# Reading a nanobody interface on a RelE/ParE family toxin

The target is a RelE/ParE family toxin from a type II toxin-antitoxin system of Gammaproteobacteria. Its site combines helical surfaces with a neighbouring strand and the N-terminal loop.

Target sequence: MKHSSEFYRVEASRVFKLSTRRFRSFIEHNYSESIADKVIANIKDRIKEQLPVNPKIGPISERLLSLGVADYRQWLVDDYNLVFYKVDEANQKVELLLLMSTKQNIRKLLFEVNLLI

Starting nanobody (VHH): QVQLQESGGGLVQAGGSLRLSCTTSGFISNIFLLSWFRQAPGEEREFVGAIRRSDGKLYYADSVKGRFTISRDNAKNTFYLQMNSLKTEDTAVYYCAATIEEGDEWTVTAYWGQGTQVTVSS

A model of the two together, with the target as the first chain:
């Protein structure tokens, strides 16, 4: 039985899950709870649709590279929001690392989620 | 564990039509998305289209919009790719795939069929 070598398991890191709670609070504060629910549901669907079969959809992140963090990809998942992730080709896995609005401060967010670890 | 089996591939002349089938079995209740991909020799795998299991939302690549149609028969656990107005550039191995929800709300895995050859002659 032949399976495609190009499928990837998608998993969320603890940091990613913490960032999604901060992301929800950011959207709720600036818009509404109803909008936050819809935005998160859409992002979740887009992740599930794309990353297992197209793990390199996001280019290598220039933002994280400029902060001294290499080998991470960033993906503008919709018009306003970014998913940061790493592709582990050896284990055929995508590890989700960060969800943020383009209006959030990435340096501050990374600091906040690291403190919550 | 989900198993997928494609059928319906073959040789067809340009301008013709062909219908591919993908039958799913095993742990199918957690399927999120059913997709078609294709791969021509020496090229990377290309998305063709998909149907979301929950609400039937359809997705198509721009290269096939208006020519290809995805449908499903839930009683047979089968979904289809109807290919019309075929062109020689549609020649490829066609794969179906299922994206399965697992564990927490973010975790997902994809399973692939073995592929079926479609050859479009001029």
């Amino acid at each position: 039985m032949k399976h495609s070598s190009e499928f990837y398991r998608v998993e969320a890191s603890r940091v990613f899950k913490l960032s999604t709670r901060r992301f929800r609070s950011f959207i709720e504060h600036n818009y509404s709870e109803s909008i936050a629910d819809k935005v998160i549901a859409n992002i979740k669907d887009r992740i599930k649709e794309q990353l297992p079969v197209n793990p390199k959809i996001g280019p290598i992140s220039e933002r994280l590279l400029s902060l001294g963090v290499a080998d991470y990809r960033q993906w503008l998942v919709d018009d306003y929001n970014l998913v940061f992730y790493k592709v582990d080709e050896a284990n055929q896995k995508v590890e989700l690392l960060l969800l943020m609005s383009t209006k959030q401060n990435i340096r501050k967010l990374l600091f906040e989620v690291n403190l919550l670890i | 564990q989900v198993q997928l089996q494609e059928s319906g591939g073959g040789l067809v002349q340009a301008g013709g039509s062909l219908r591919l089938s993908c039958t799913t079995s095993g742990f199918i209740s957690n399927i999120f998305l059913l997709s078609w991909f294709r791969q021509a020799p020496g090229e990377e795998r290309e998305f063709v289209g998909a149907i979301r299991r929950s609400d039937g939302k359809l997705y198509y690549a721009d290269s096939v919009k208006g020519r290809f149609t995805i449908s499903r028969d839930n009683a047979k656990n089968t979904f289809y790719l109807q290919m019309n107005s075929l062109k020689t550039e549609d020649t490829a191995v066609y794969y179906c795939a299922a994206t399965i929800e697992e564990g927490d709300e973010w975790t997902v895995t994809a399973y692939w069929g073995q592929g079926t050859q479609v050859t479009v002659s001029s």

All structures and outcomes here come from computational predictions of the interface, not from measurements. Residues are numbered sequentially along each chain, not by an antibody scheme. Each design is made from, and compared with, the best so far, called the working design.

## CDR1 and the base of CDR3

Is F32Y with E105P a predicted upgrade over the starting nanobody?

Result: No, it is a large downgrade. Binder Phe32 lay against target Asp45, Lys48 and Glu49, while Glu105 in CDR3 formed a salt bridge with target Lys44 and a backbone hydrogen bond to Lys48. The variant has no reliable pose, so neither mutation can be singled out.

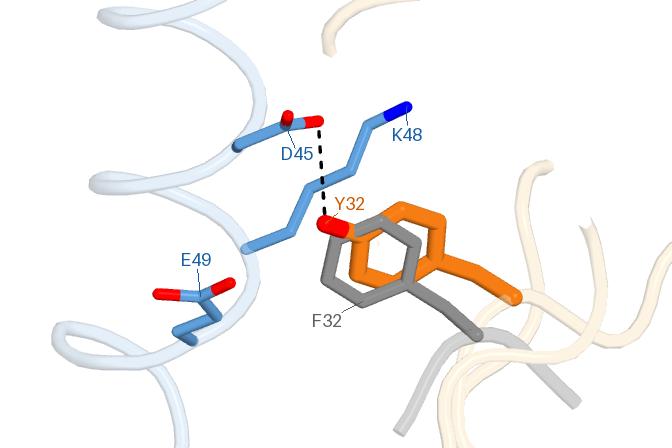
F32Y beside target Asp45, Lys48 and Glu49, with the old side chain gray, the new one orange and target residues blue. Throughout, dashed lines are the polar contacts of just the one model drawn; a bond that most other predictions lack is treated as absent in the text.

How does F32Y with T99Q stack up against the starting nanobody on predicted binding?

Result: Ahead of it, becoming the working design. Binder Tyr32 adds a hydrogen bond to target Asp45. The longer Gln99 keeps threonine's contact with target Pro52 and hydrogen-bonds to the backbone of Glu49. Binder Ala110 also gains a backbone bond with target Tyr8. These polar contacts may all contribute.

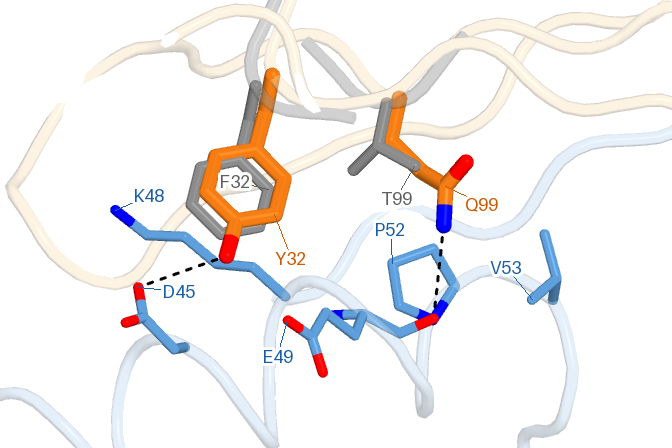
F32Y and T99Q with target Asp45, Glu49 and Pro52.

Is the nanobody predicted to bind worse after Q99I and A110L?

Result: No, it is predicted to bind better, and both mutations carry forward. Binder Ile99 gives up the hydrogen bond to target Glu49 but stays against Pro52. Binder Leu110 keeps the backbone bond with target Tyr8 and extends its packing from Pro52 to Val53. This nonpolar patch seems to suit medium-sized aliphatic side chains, despite some packing lost elsewhere.

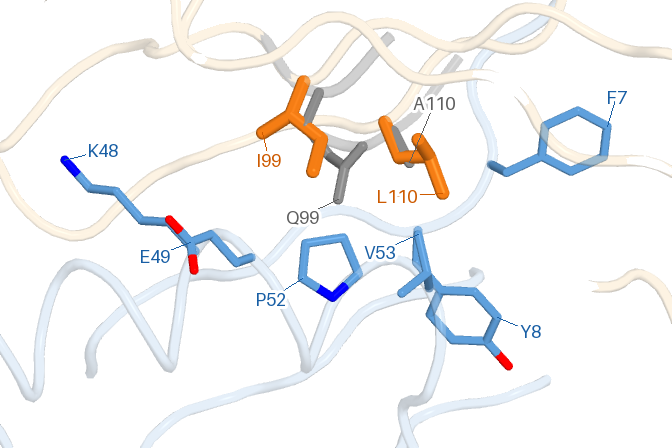
Q99I and A110L with target Tyr8, Pro52 and Val53.

Is I99W with T107H a predicted upgrade over the working design?

Result: No, it is a steep downgrade. Binder Ile99 rested on target Pro52, and binder Thr107 only grazed the target strand from Arg9 to Ala12. Tryptophan may be too bulky here, but without a dependable pose that remains a guess.

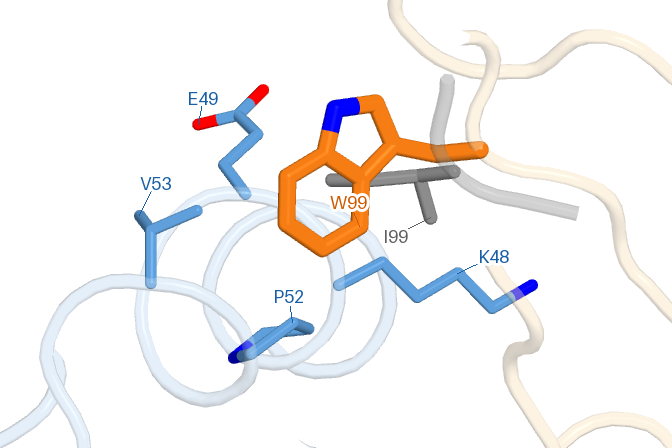
I99W with target Glu49, Pro52 and Val53.

## The charged face of the target helix

How does R52L with E105Q compare with the working design on predicted binding?

Result: Far behind it. Arg52 in CDR2 formed salt bridges with target Asp45 and Glu49, as binder Glu105 did with target Lys44. Both replacements are neutral, and the variant cannot be placed with confidence. Lost charge pairing is a plausible cause.

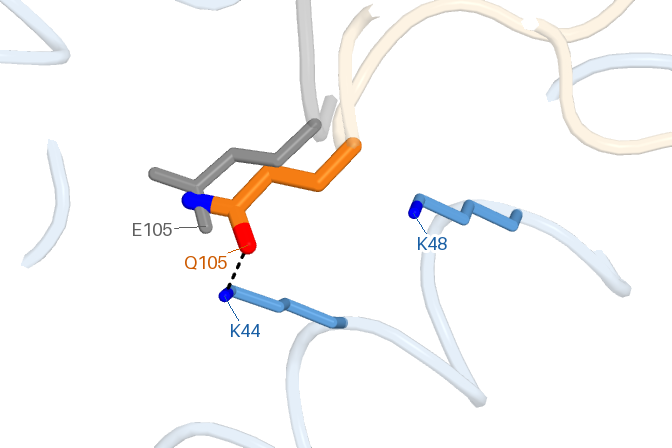
E105Q with target Lys44 and Lys48.

Is modelled binding worse after I100V and E105P?

Result: Yes, much worse. Binder position 100 has no lasting target contact with either side chain. Binder Pro105 merely brushes target Lys44 and Lys48, losing glutamate's salt bridge and backbone hydrogen bond. Proline lacks both a charge and a backbone NH, which could explain the drop, though I100V may also affect the loop.

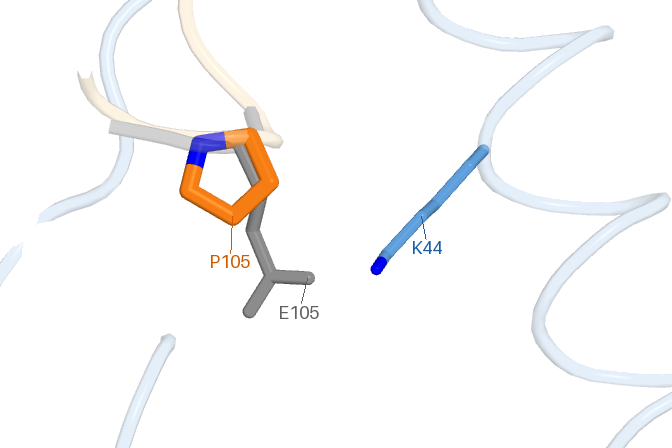
E105P with target Lys44.

## CDR3 along the target strand

Does V108Y with L110V upgrade predicted binding?

Result: No, it is a major downgrade. Binder Val108 and Leu110 paired backbone to backbone with target Val10 and Tyr8, respectively. No trustworthy pose emerges. Tyrosine might crowd the strand pairing, while the shorter valine might lose leucine's reach to target Val53.

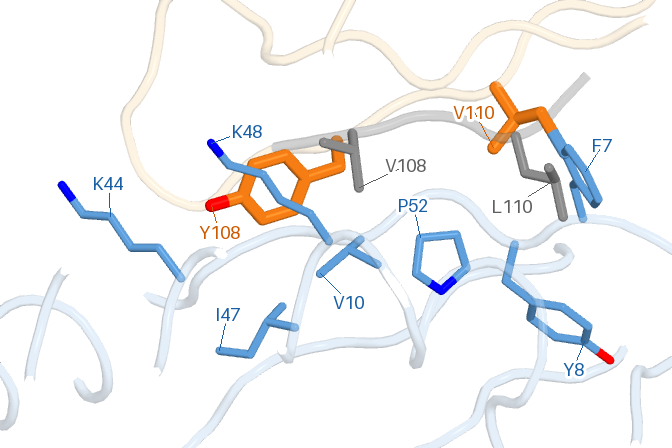
V108Y and L110V with target Tyr8, Val10, Lys48 and Pro52.

Where does T107G with Y111G stand against the working design on predicted binding?

Result: Behind it. Binder Thr107 and Tyr111 made only glancing contacts, the latter with target Glu6. Yet binder Leu110 loses its backbone bond with target Tyr8, and binder Glu102 its salt bridge with target Arg9. The flexible glycines may loosen the loop that positions these residues.

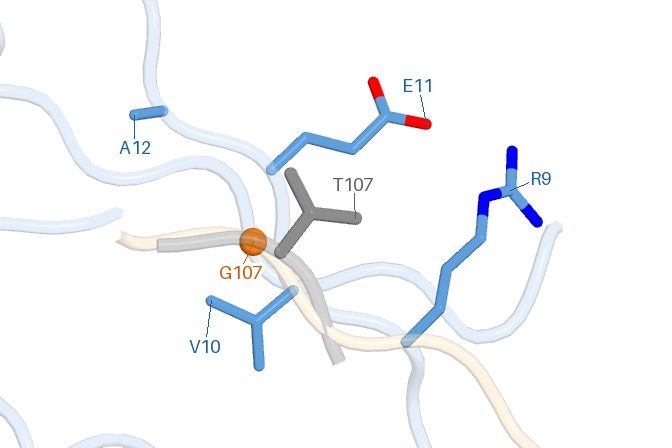
T107G with target Arg9, Val10, Glu11 and Ala12.

Is the nanobody expected to be a worse binder after T107D and Y111M?

Result: Yes, by a wide margin. Binder Asp107 gains a hydrogen bond to the backbone of target Ala12 but sits against Glu11, another acid. Binder Met111 makes no stable contact, and the links to target Tyr8 and Arg9 break again. Charge repulsion and a disturbed loop may outweigh the new bond.

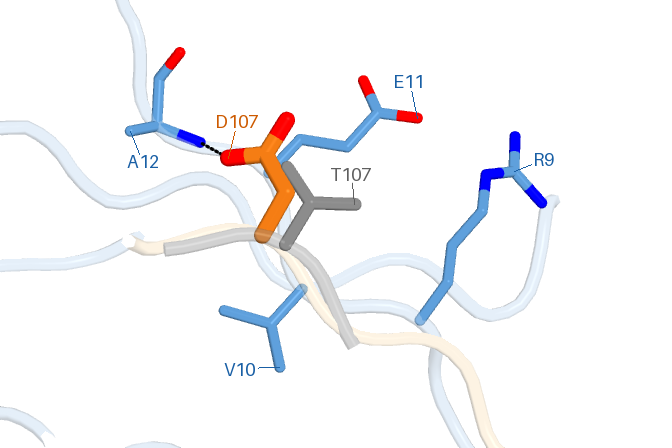
T107D with target Arg9, Glu11 and Ala12.

## The loops across helices and strand

Is Y32F with E101N an upgrade for predicted binding?

Result: Yes, and this becomes the working design. Binder position 32 returns to phenylalanine, packing against target Asp45, Lys48 and Glu49 without tyrosine's hydrogen bonds. Binder Asn101 replaces a salt bridge to target Lys48 with a neutral hydrogen bond. These contacts do not readily explain the gain.

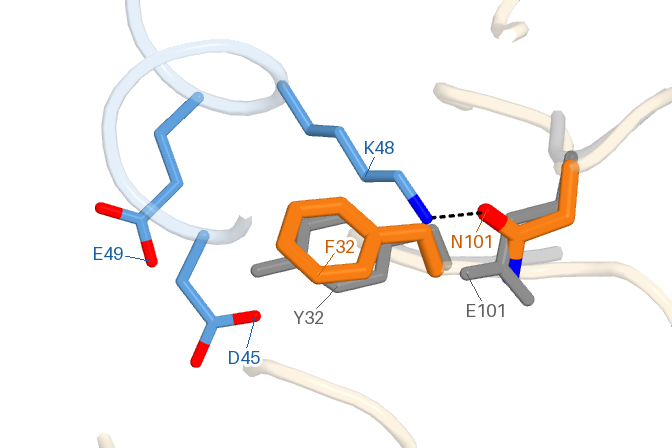
Y32F and E101N with target Asp45, Lys48 and Glu49.

How does W106P with T107H stack up on modelled binding?

Result: Far behind the working design. Binder Trp106 nestled among target Ala12, Phe16, Thr20, Ile40, Lys44 and Ile47, while binder Thr107 skimmed the strand. Proline probably cannot cover that largely hydrophobic surface, but the pose is uncertain and histidine may share the blame.

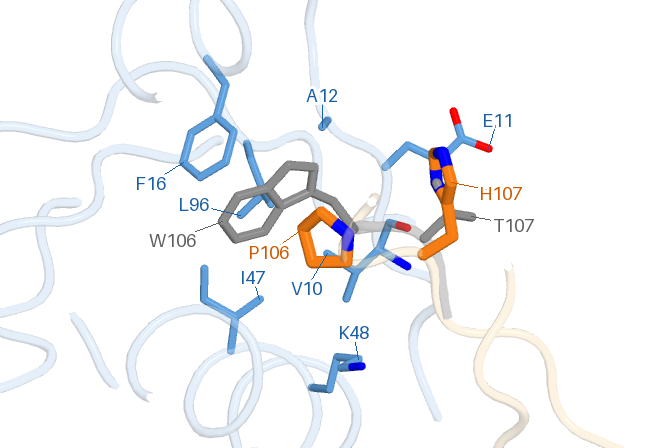
W106P and T107H with target Glu11, Ala12, Phe16 and Ile47.

Is predicted binding weaker after D104S and T107R?

Result: Yes, it is weaker. Binder Ser104 loses aspartate's salt bridge with target Lys17. Binder Arg107 gains one with target Glu11 but brings positive charge near target Arg9, which loses its polar bonds to binder Glu102 and Thr109. With opposite charges so close together, this strand may be awkward for either charge at binder position 107.

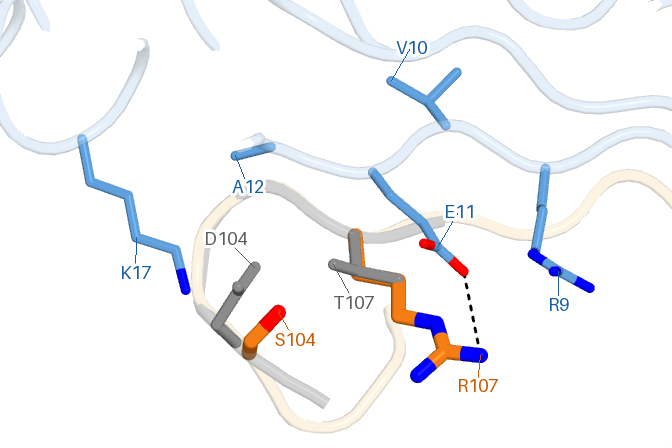
D104S and T107R with target Arg9, Glu11 and Lys17.

Is N101Q with L110W a predicted step up from the working design?

Result: No, it is a large step down. Binder Gln101 keeps the hydrogen bond to target Lys48. Binder Trp110 rests on target Phe7, giving up the Tyr8 backbone bond and the packing against Pro52 and Val53. The whole pose shifts, suggesting that the ring does not fit where leucine did.

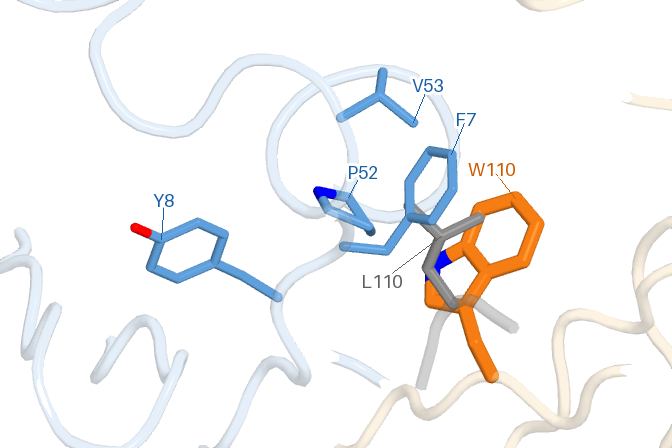
L110W with target Phe7, Tyr8, Pro52 and Val53.

How does F32R with E105P fare against the working design on predicted binding?

Result: It falls far behind. Binder Arg32 might seem suited to target Asp45 and Glu49, but it replaces a ring that packed against them, and proline again removes the partner of target Lys44. With no reliable pose, and E105P present in other poor designs, arginine's own effect is unknown.

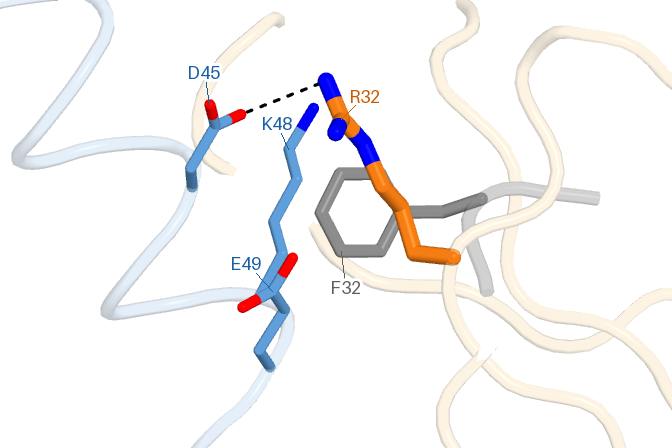
F32R with target Asp45, Lys48 and Glu49.

Do W106Q and V108I make a worse binder in the predictions?

Result: Yes, a far worse one. Glutamine puts a smaller, polar group in place of the binder ring that met target Phe16 and Ile47. Isoleucine adds bulk where binder Val108 touched target Val10 and Lys48. Either could spoil the fit, and no convincing pose settles the matter.

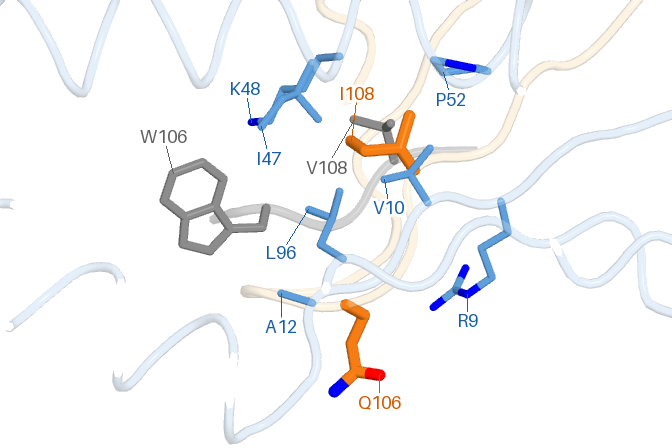
W106Q and V108I, laid onto the earlier design's pose, with target Val10, Ala12, Ile47 and Lys48.

Is E105R with V108Q an upgrade for computed binding?

Result: No, it is a severe downgrade. Binder Arg105 reverses the charge that paired with target Lys44, and binder Gln108 makes the side chain beside target Val10 polar. Repulsion and poorer packing are plausible, although the pose is unresolved.

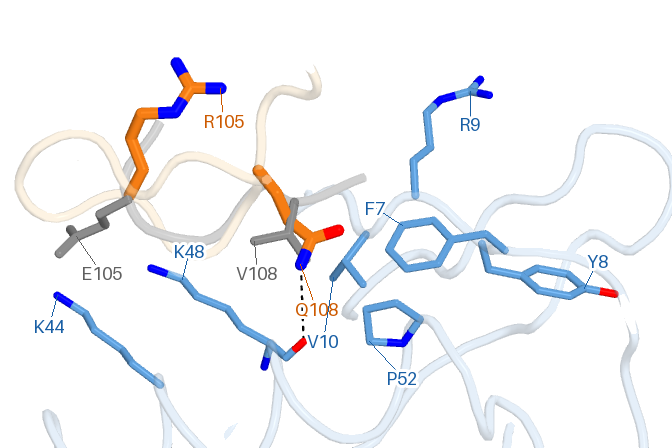
E105R and V108Q with target Val10, Lys44 and Lys48.

## The whole interface

The best design is the one produced by Y32F with E101N. It differs from the start by T99I, E101N and A110L, and is predicted to bind far better, with a confidently modelled interface.

Final sequence: QVQLQESGGGLVQAGGSLRLSCTTSGFISNIFLLSWFRQAPGEEREFVGAIRRSDGKLYYADSVKGRFTISRDNAKNTFYLQMNSLKTEDTAVYYCAAIINEGDEWTVTLYWGQGTQVTVSS

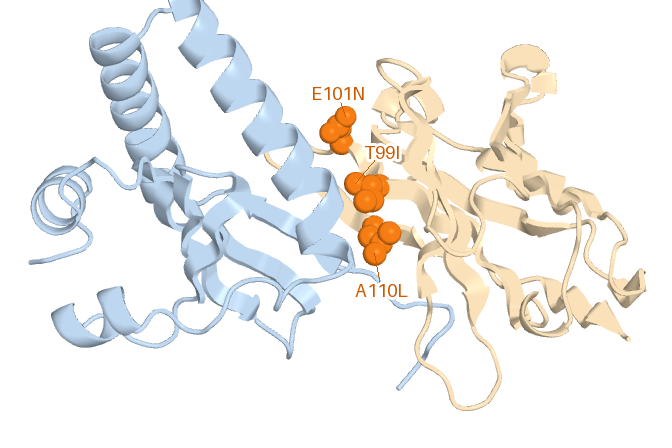
The final complex, with the target pale blue, the binder pale orange and side chains that differ from the start as orange spheres.

The predictions favor an interface carried mainly by CDR3, though paired mutations make each positional preference an inference. Binder Trp106 supplies a large aromatic ring for the patch around target Phe16 and Ile47. Compact Val108 and aliphatic Leu110 pair with the target strand, while binder Ile99 and Leu110 together cover target Pro52 and Val53.

Around this core, the favored design places acids at binder positions 102, 104 and 105, facing target Arg9, Lys17 and Lys44. Binder Arg52 and an aromatic residue at 32 meet target Asp45 and Glu49, and neutral Asn101 suffices opposite target Lys48.

The predictions disfavor designs that replace binder Glu105 or Trp106, enlarge Val108, or put tryptophan at 99 or 110. Even lightly engaged binder Thr107 and Tyr111 deserve caution, since every design that changes either falls behind.